# Designing a minibinder against lymphocyte antigen 75

The target is a C-type lectin domain of human lymphocyte antigen 75, an endocytic receptor also known as DEC-205. The binding site combines a helical surface with neighboring strands and loops, and the binder is a 90-residue miniprotein.

Target sequence: YEDGIYSVIQKKVTWYEALNMCSQSGGHLASVHNQNGQLFLEDIVKRDGFPLWVGLSSHDGSESSFEWSDGSTFDYIPWKGQTSPGNCVLLDPKGTWKHEKCNSVKDGAICYK

Starting binder sequence: DLAEELREFLEEQAKDSNVPVMIRVFKNGSVQVIILKKKDPDDDEYRLVTGFIIRALDDDTVELYNPDTGYRATISKDELREILKEAINQ

Backbone model:
Amino acid sequence: YEDGIYSVIQKKVTWYEALNMCSQSGGHLASVHNQNGQLFLEDIVKRDGFPLWVGLSSHDGSESSFEWSDGSTFDYIPWKGQTSPGNCVLLDPKGTWKHEKCNSVKDGAICYK
Amino acid sequence: DLAEELREFLEEQAKDSNVPVMIRVFKNGSVQVIILKKKDPDDDEYRLVTGFIIRALDDDTVELYNPDTGYRATISKDELREILKEAINQ
Repeated sequence: YEDGIYSVIQKKVTWYEALNMCSQSGGHLASVHNQNGQLFLEDIVKRDGFPLWVGLSSHDGSESSFEWSDGSTFDYIPWKGQTSPGNCVLLDPKGTWKHEKCNSVKDGAICYK
Repeated sequence: DLAEELREFLEEQAKDSNVPVMIRVFKNGSVQVIILKKKDPDDDEYRLVTGFIIRALDDDTVELYNPDTGYRATISKDELREILKEAINQ
């Protein structure tokens, strides 16, 4: 999709570990910037059936401080006003973009290269 | 600036080790330092040592924030450097 290669890590990792694994593969945790990209990532998660970390994190937990770890502009909000506690974001198989603690161990991540 | 100071310090501290150190700079100038370490030298798995977010308060002091526990402290840059050095070397 869009000149990139997406890969799924299937391993129990924190967001920090996922960031490192994607970086070691020469890529980044996935980012989303429009509805088509959102639907694409949601389809991947639905197919795989387990929650996946994405590249969004916040320096203070507020909605205004989220930034993509790949350095791209946070110009598209994929969730609808959700305000769960957590500095990191994962996408679950139901298509819900959840805020979670970055040190929480989850089942995988999406990398983009 | 704070990010450059930390990058220089952390590169020197980790130059002879296989300790992954990642630095993220936020738009507000805050810097996240992420340090990972192998649980066991023979293990390919890494564990988080620290993920502190650091914000300059003045020339000598910073706010240290642990986003995973909510812990915040105001410390000197000297104290920050000792904490990070210990995290790399433990």

All structures here are computed models, so every effect on binding is a prediction rather than a measurement.

At the start, binder Met22, Ile34, Leu36 and Leu48, all on strands, cover the target's helical residues Tyr16, Leu19 and Asn20, while binder Asp68 reaches from a loop to hydrogen bond with Tyr16. Binder Arg24, Phe26, Lys27, Asn28 and Ile53 meet a second patch around target Ser57, His59 and Glu67. Each mutant carries substitutions in the binder and is compared with the running best, which is initially the starting design.

## 1. M22Q, Y46D and L48Y

Together, M22Q, Y46D and L48Y leave predicted affinity about the same. On the binder's first strand, Gln22 keeps methionine's contacts with target Leu19 and Asn20 and adds a hydrogen bond to Asn20. However, Tyr48 on the third strand loses leucine's contact with target Tyr16, and Asp46 gives up the faint contacts of a loop tyrosine. Gains and losses may cancel, and the starting design remains the running best.

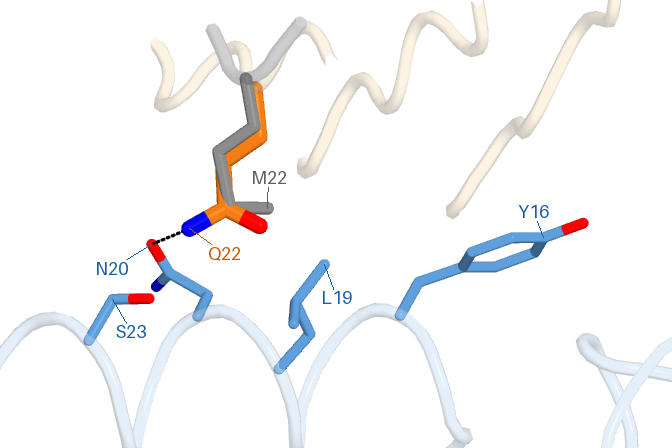
M22Q, with the old side chain in gray, the new one in orange, and target Tyr16, Leu19, Asn20 and Ser23 in blue. The close-ups each come from a single predicted structure, whose polar contacts are dashed; only those that persist from model to model count as bonds in the text.

## 2. I34D

I34D is predicted to destabilize the complex severely and is discarded. Binder Ile34, on the second strand, rests against target Tyr16. The mutant cannot be placed reliably on the target, so its contacts are unknown. A likely cause is the cost of stripping water from a carboxylate to bury it beside an aromatic ring, and aspartate is also a poor strand former.

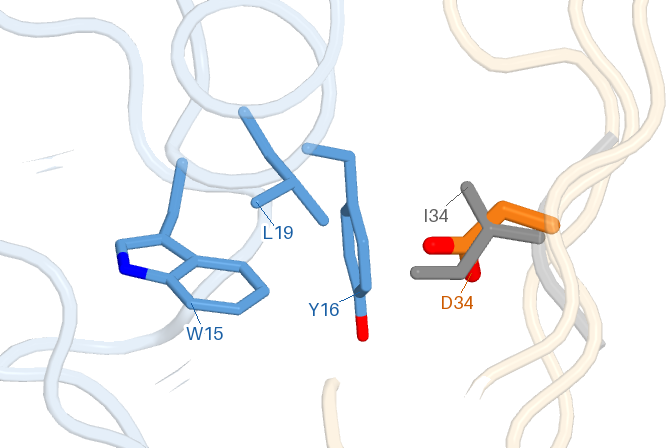
I34D beside target Trp15, Tyr16 and Leu19.

## 3. S30T and L48F

Predicted affinity is higher with S30T and L48F, and this mutant becomes the running best. Where binder Leu48 meets only target Tyr16, Phe48 also lies against Glu17 and forms a backbone hydrogen bond with it. On the second strand, Thr30 turns serine's glancing contact with target His59 into steady packing. Binder Glu45 also gains a salt bridge to target Lys11. Both larger side chains plausibly fill the interface better, but their contributions cannot be separated here.

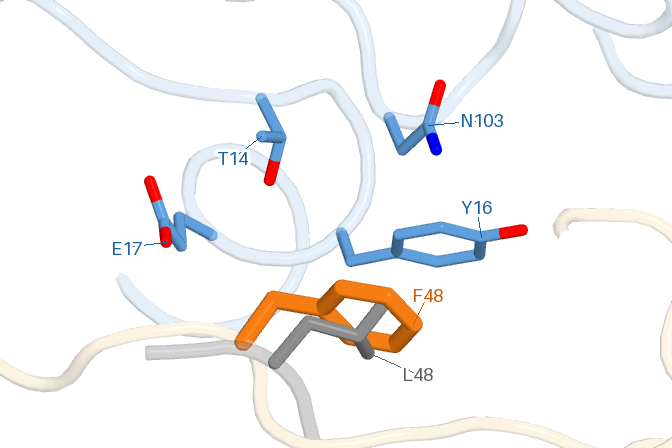
L48F with target Thr14, Tyr16, Glu17 and Asn103.

## 4. R24Y and D68S

With R24Y and D68S, predicted affinity is far lower, and neither is kept. In the running best, binder Arg24 on the first strand hydrogen bonds to target Ser57 and touches Ser69, while binder Asp68 hydrogen bonds to target Tyr16 and touches Asn103. The mutant has no trustworthy modeled arrangement. A rigid ring may fit poorly where flexible arginine lies, although either substitution could be responsible.

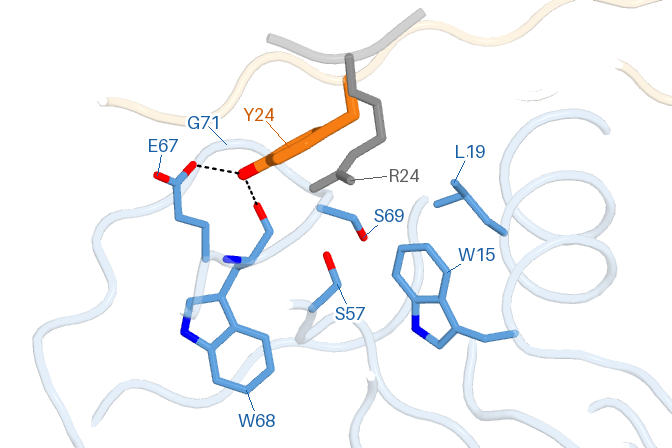
R24Y among target residues including Trp15, Ser57, Glu67 and Ser69.

## 5. V25Y, D44Q and I53H

The combination of V25Y, D44Q and I53H makes no appreciable difference to predicted affinity and is set aside. Binder His53, on the third strand, preserves isoleucine's contact with target His59 and adds a hydrogen bond to its backbone. Binder Tyr25 and Gln44 only graze the target. A new hydrogen bond often just replaces one made with water, which may explain the lack of benefit.

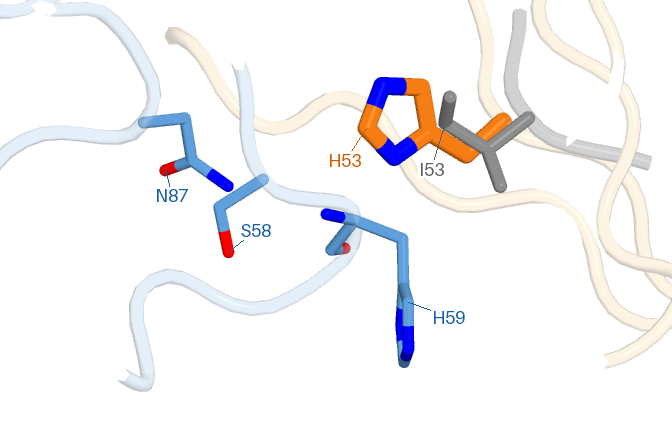
I53H near target Ser58, His59 and Asn87.

## 6. P20K

P20K is predicted to stabilize the complex, giving a new running best. Binder Pro20, on the first strand, hardly reaches target Asn20, whereas Lys20 lies against it and forms a hydrogen bond. The gain belongs to this lone substitution, but it has two plausible sources: lysine offers a long polar side chain, and removing proline restores a backbone NH and frees the strand's geometry.

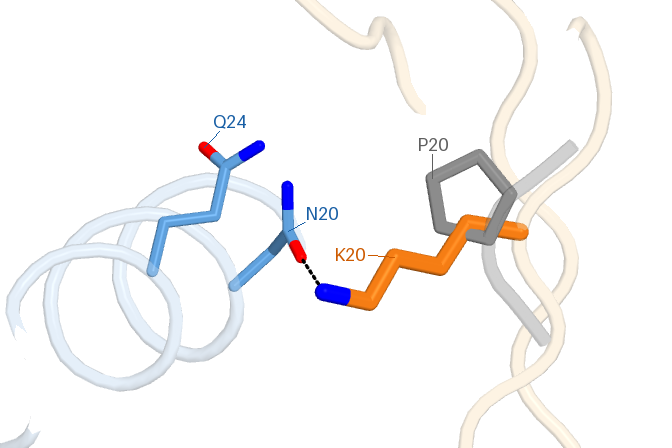
P20K with target Asn20 and Gln24.

## 7. G51A

Predicted affinity is essentially unchanged by G51A, so the running best stands. Binder Gly51, on the third strand, has no lasting contact with the target, while alanine's methyl group reaches target Tyr16. Binder Phe48 also picks up target Asn103. The added packing looks chemically suitable but may be too small to matter.

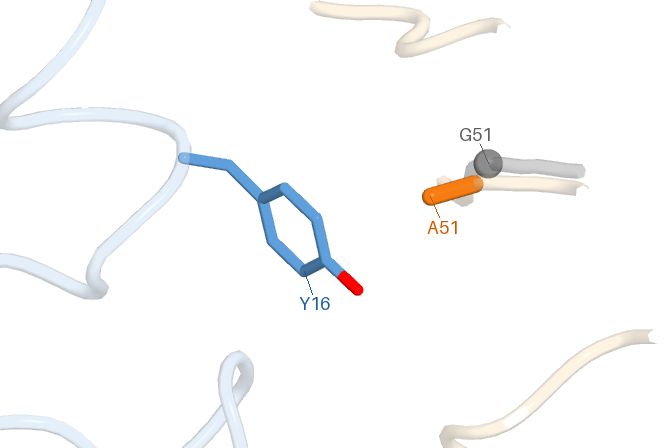
G51A next to target Tyr16.

## 8. T50I and G51A

Pairing T50I with G51A also leaves predicted affinity level, and the pair is not adopted. Binder Ala51 again meets target Tyr16, but neither threonine nor isoleucine at the adjacent strand position engages the target. Extra hydrophobic surface presumably offers little without a partner. New hydrogen bonds from binder Asp68 to target Lys101 and Asn103 bring no evident gain either.

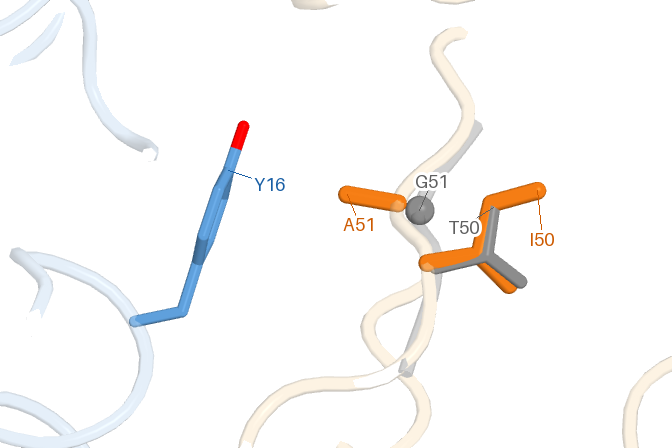
G51A and T50I with target Tyr16.

## 9. S17P, D44P and G51A

The mutant carrying S17P, D44P and G51A roughly matches the running best in predicted affinity and does not replace it. Both prolines sit in binder loops without steady target contacts, and Ala51 touches target Tyr16 as before. Binder Lys20 loses its hydrogen bond to target Asn20, a loss that is either minor or offset by the new packing.

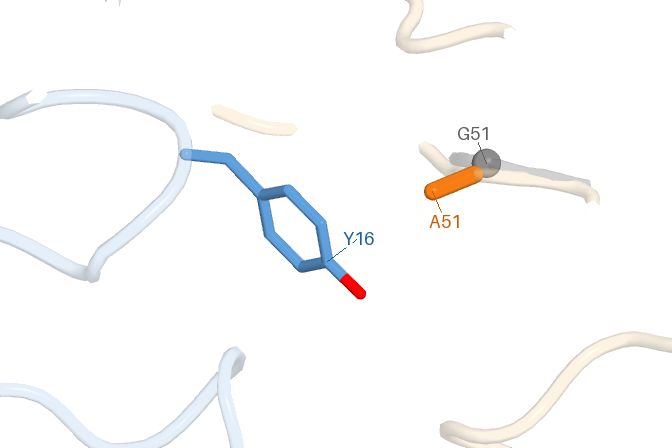
G51A and target Tyr16 in this mutant.

## 10. R24Q

R24Q has little effect on predicted affinity and is not carried forward. Binder Gln24 reproduces arginine's hydrogen bond to target Ser57 and its contact with Ser69, which suggests that a flexible polar side chain suffices here without a positive charge. The hydrogen bond from binder Lys20 to target Asn20 again disappears at no clear cost.

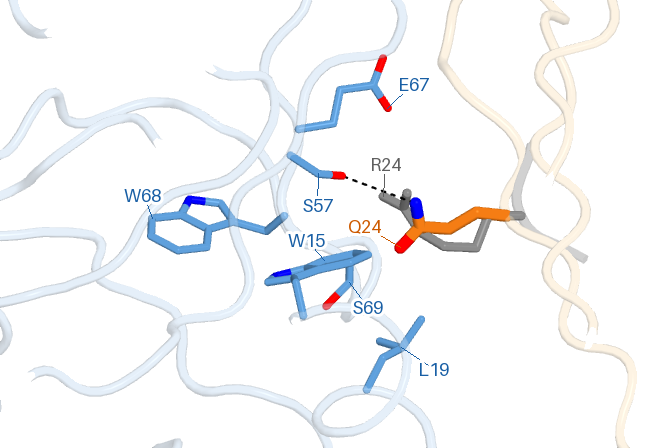
R24Q among target residues including Ser57, Glu67 and Ser69.

## 11. K20R and T30S

Predicted affinity holds steady with K20R and T30S, so the running best is retained. Binder Arg20 still hydrogen bonds to target Asn20, though without lysine's packing, and Ser30 loses threonine's contact with target His59. Tolerance of this reversal hints that L48F matters more than S30T in mutant 3, although the accompanying K20R prevents a clean test.

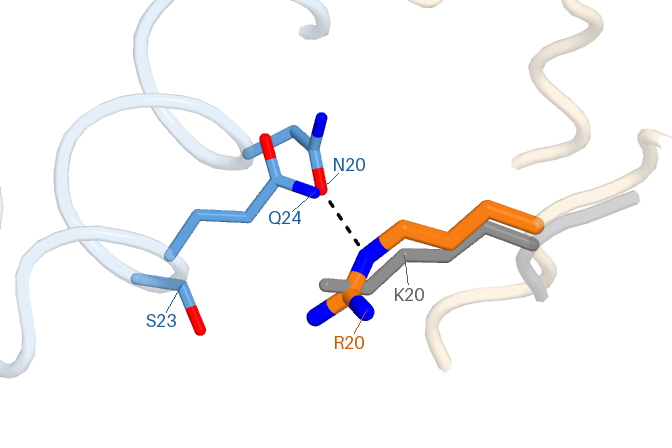
K20R near target Asn20, Ser23 and Gln24.

## 12. K20R, F48I and D68S

K20R, F48I and D68S together are predicted to destabilize the complex and are dropped. Binder Arg20 hydrogen bonds to target Asn20 and Ser23, and binder Ile48 retains phenylalanine's contacts with target Tyr16 and Glu17. Binder Ser68 keeps the hydrogen bond to Tyr16 but no longer packs against it. Since K20R is tolerated in mutant 11, thinner coverage of Tyr16 by the smaller side chains at 48 and 68 is a reasonable inference, with neither singled out.

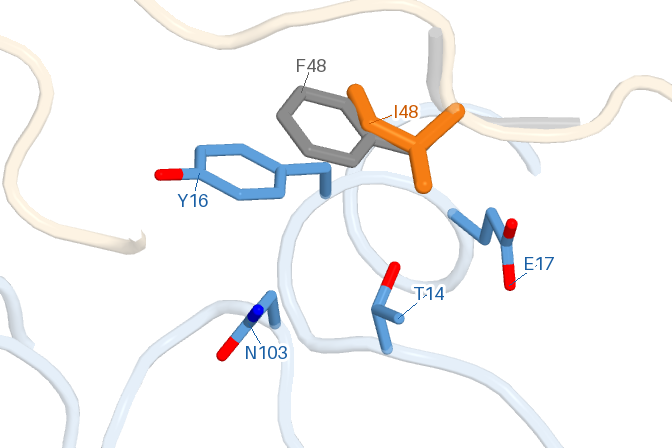
F48I with target Thr14, Tyr16, Glu17 and Asn103.

## 13. R24K, F26Y and N28Q

Predicted affinity is slightly lower with R24K, F26Y and N28Q, and none is kept. Binder Lys24 trades arginine's contacts with target Ser57 and Ser69 for a salt bridge to Glu67. On the same strand, Tyr26 takes over the hydrogen bond to Ser57 while maintaining phenylalanine's contacts with target Ser58, His59 and Glu67. In the following loop, Gln28 loses a faint contact with His59. The rearranged polar network may fit a little less well.

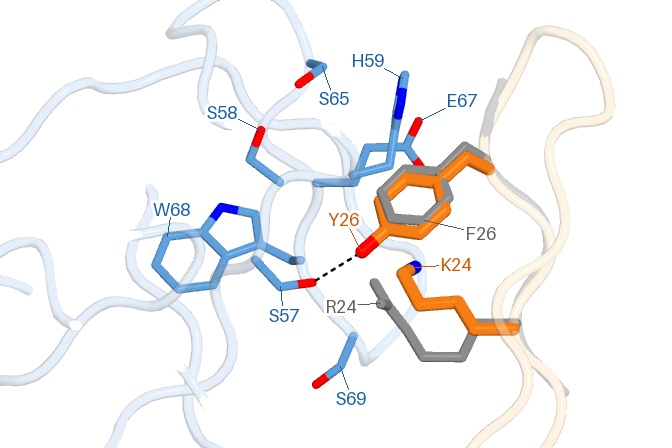
F26Y and R24K with target residues including Ser57, His59 and Glu67.

## 14. M22R

M22R is predicted to be about neutral for the complex, and methionine stays. Binder Arg22 hydrogen bonds to target Asn20 but gives up methionine's packing against Leu19 and Asn20. Binder Lys20 loses its own bond to Asn20, and binder Glu45 parts from target Lys11. The new interaction seems to replace existing ones without adding to them.

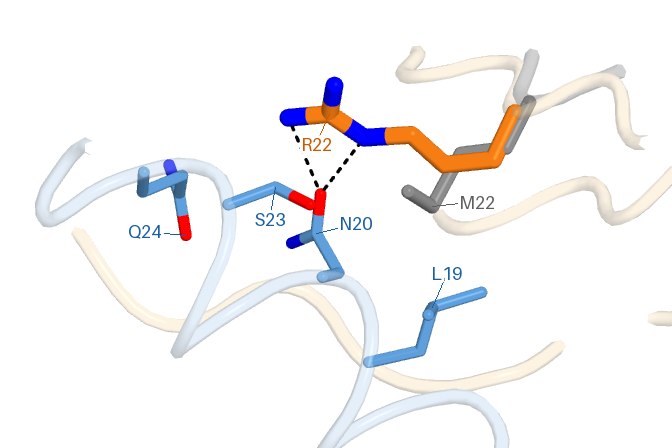
M22R beside target Leu19, Asn20, Ser23 and Gln24.

## 15. D40S, D44P and G51A

With D40S, D44P and G51A, predicted affinity is slightly higher, and all three enter the running best. Binder Ala51 meets target Tyr16 and binder Phe48 reaches target Asn103, while the loop residues Ser40 and Pro44 make no steady target contact. The same packing appears in mutants 7 to 9 without benefit, so the contacts do not explain this small gain.

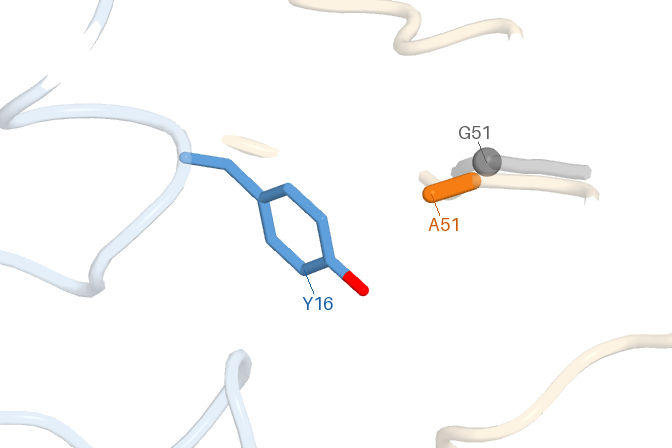
G51A alongside target Tyr16.

## 16. D68T

D68T leaves predicted affinity about where it is and is not retained. Binder Thr68 loses aspartate's hydrogen bond and packing with target Tyr16 and only brushes Asn103, while binder Lys27 gains a hydrogen bond to target Thr73. Either that bond compensates, or Asp68 contributes less than its contacts suggest.

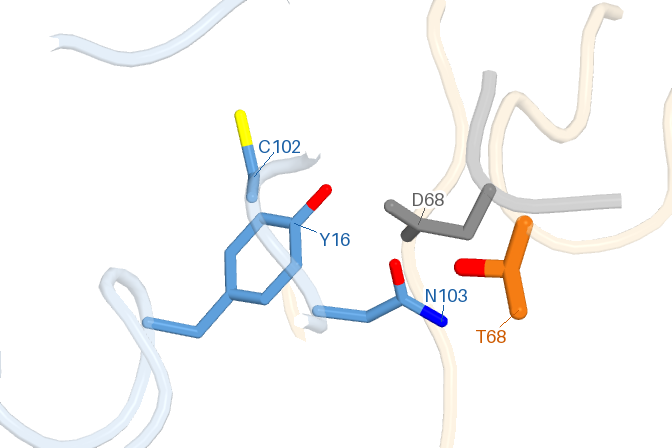
D68T near target Tyr16, Cys102 and Asn103.

## The final design

Mutant 15 is the overall best, carrying P20K, S30T, D40S, D44P, L48F and G51A. Its predicted affinity is far higher than that of the starting design, although confidence in the modeled interface is only moderate.

Final binder sequence: DLAEELREFLEEQAKDSNVKVMIRVFKNGTVQVIILKKKSPDDPEYRFVTAFIIRALDDDTVELYNPDTGYRATISKDELREILKEAINQ

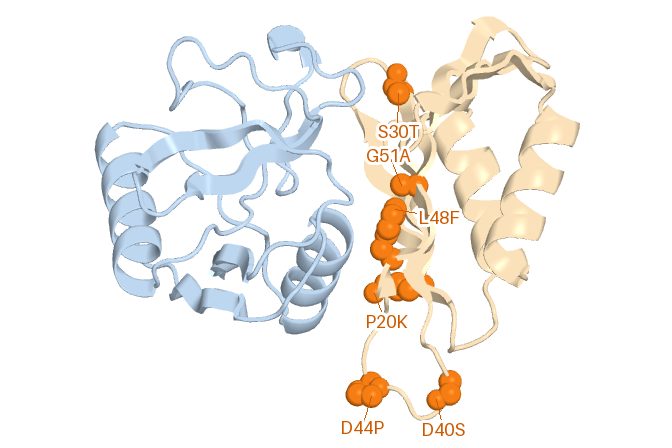
The whole final complex, with the target in pale blue, the binder in pale orange and side chains that differ from the start as orange spheres.

## What this target wants from a binder

The predictions favor hydrophobic cover for target Tyr16, supplied by binder Ile34 and Phe48, with room for alanine at 51. Near target Asn20, they favor a long polar side chain over proline at binder position 20, with lysine or apparently arginine serving. Binder Met22 and Leu36 complete this helical patch, though position 22 also accepts polar replacements.

At the second patch, the models favor arginine or glutamine at binder position 24 to reach target Ser57. Binder Phe26, Thr30 and Ile53 surround target His59 in the best design, but none is tested alone.

The clearest thing to avoid is aspartate at binder position 34. Predicted affinity also falls when serine at 68 accompanies either tyrosine at 24 or isoleucine at 48 with arginine at 20, and it slips when positions 24, 26 and 28 change together. Extra hydrogen bonds often bring no predicted gain, so the predictions favor preserving close packing around target Tyr16 over collecting more polar contacts.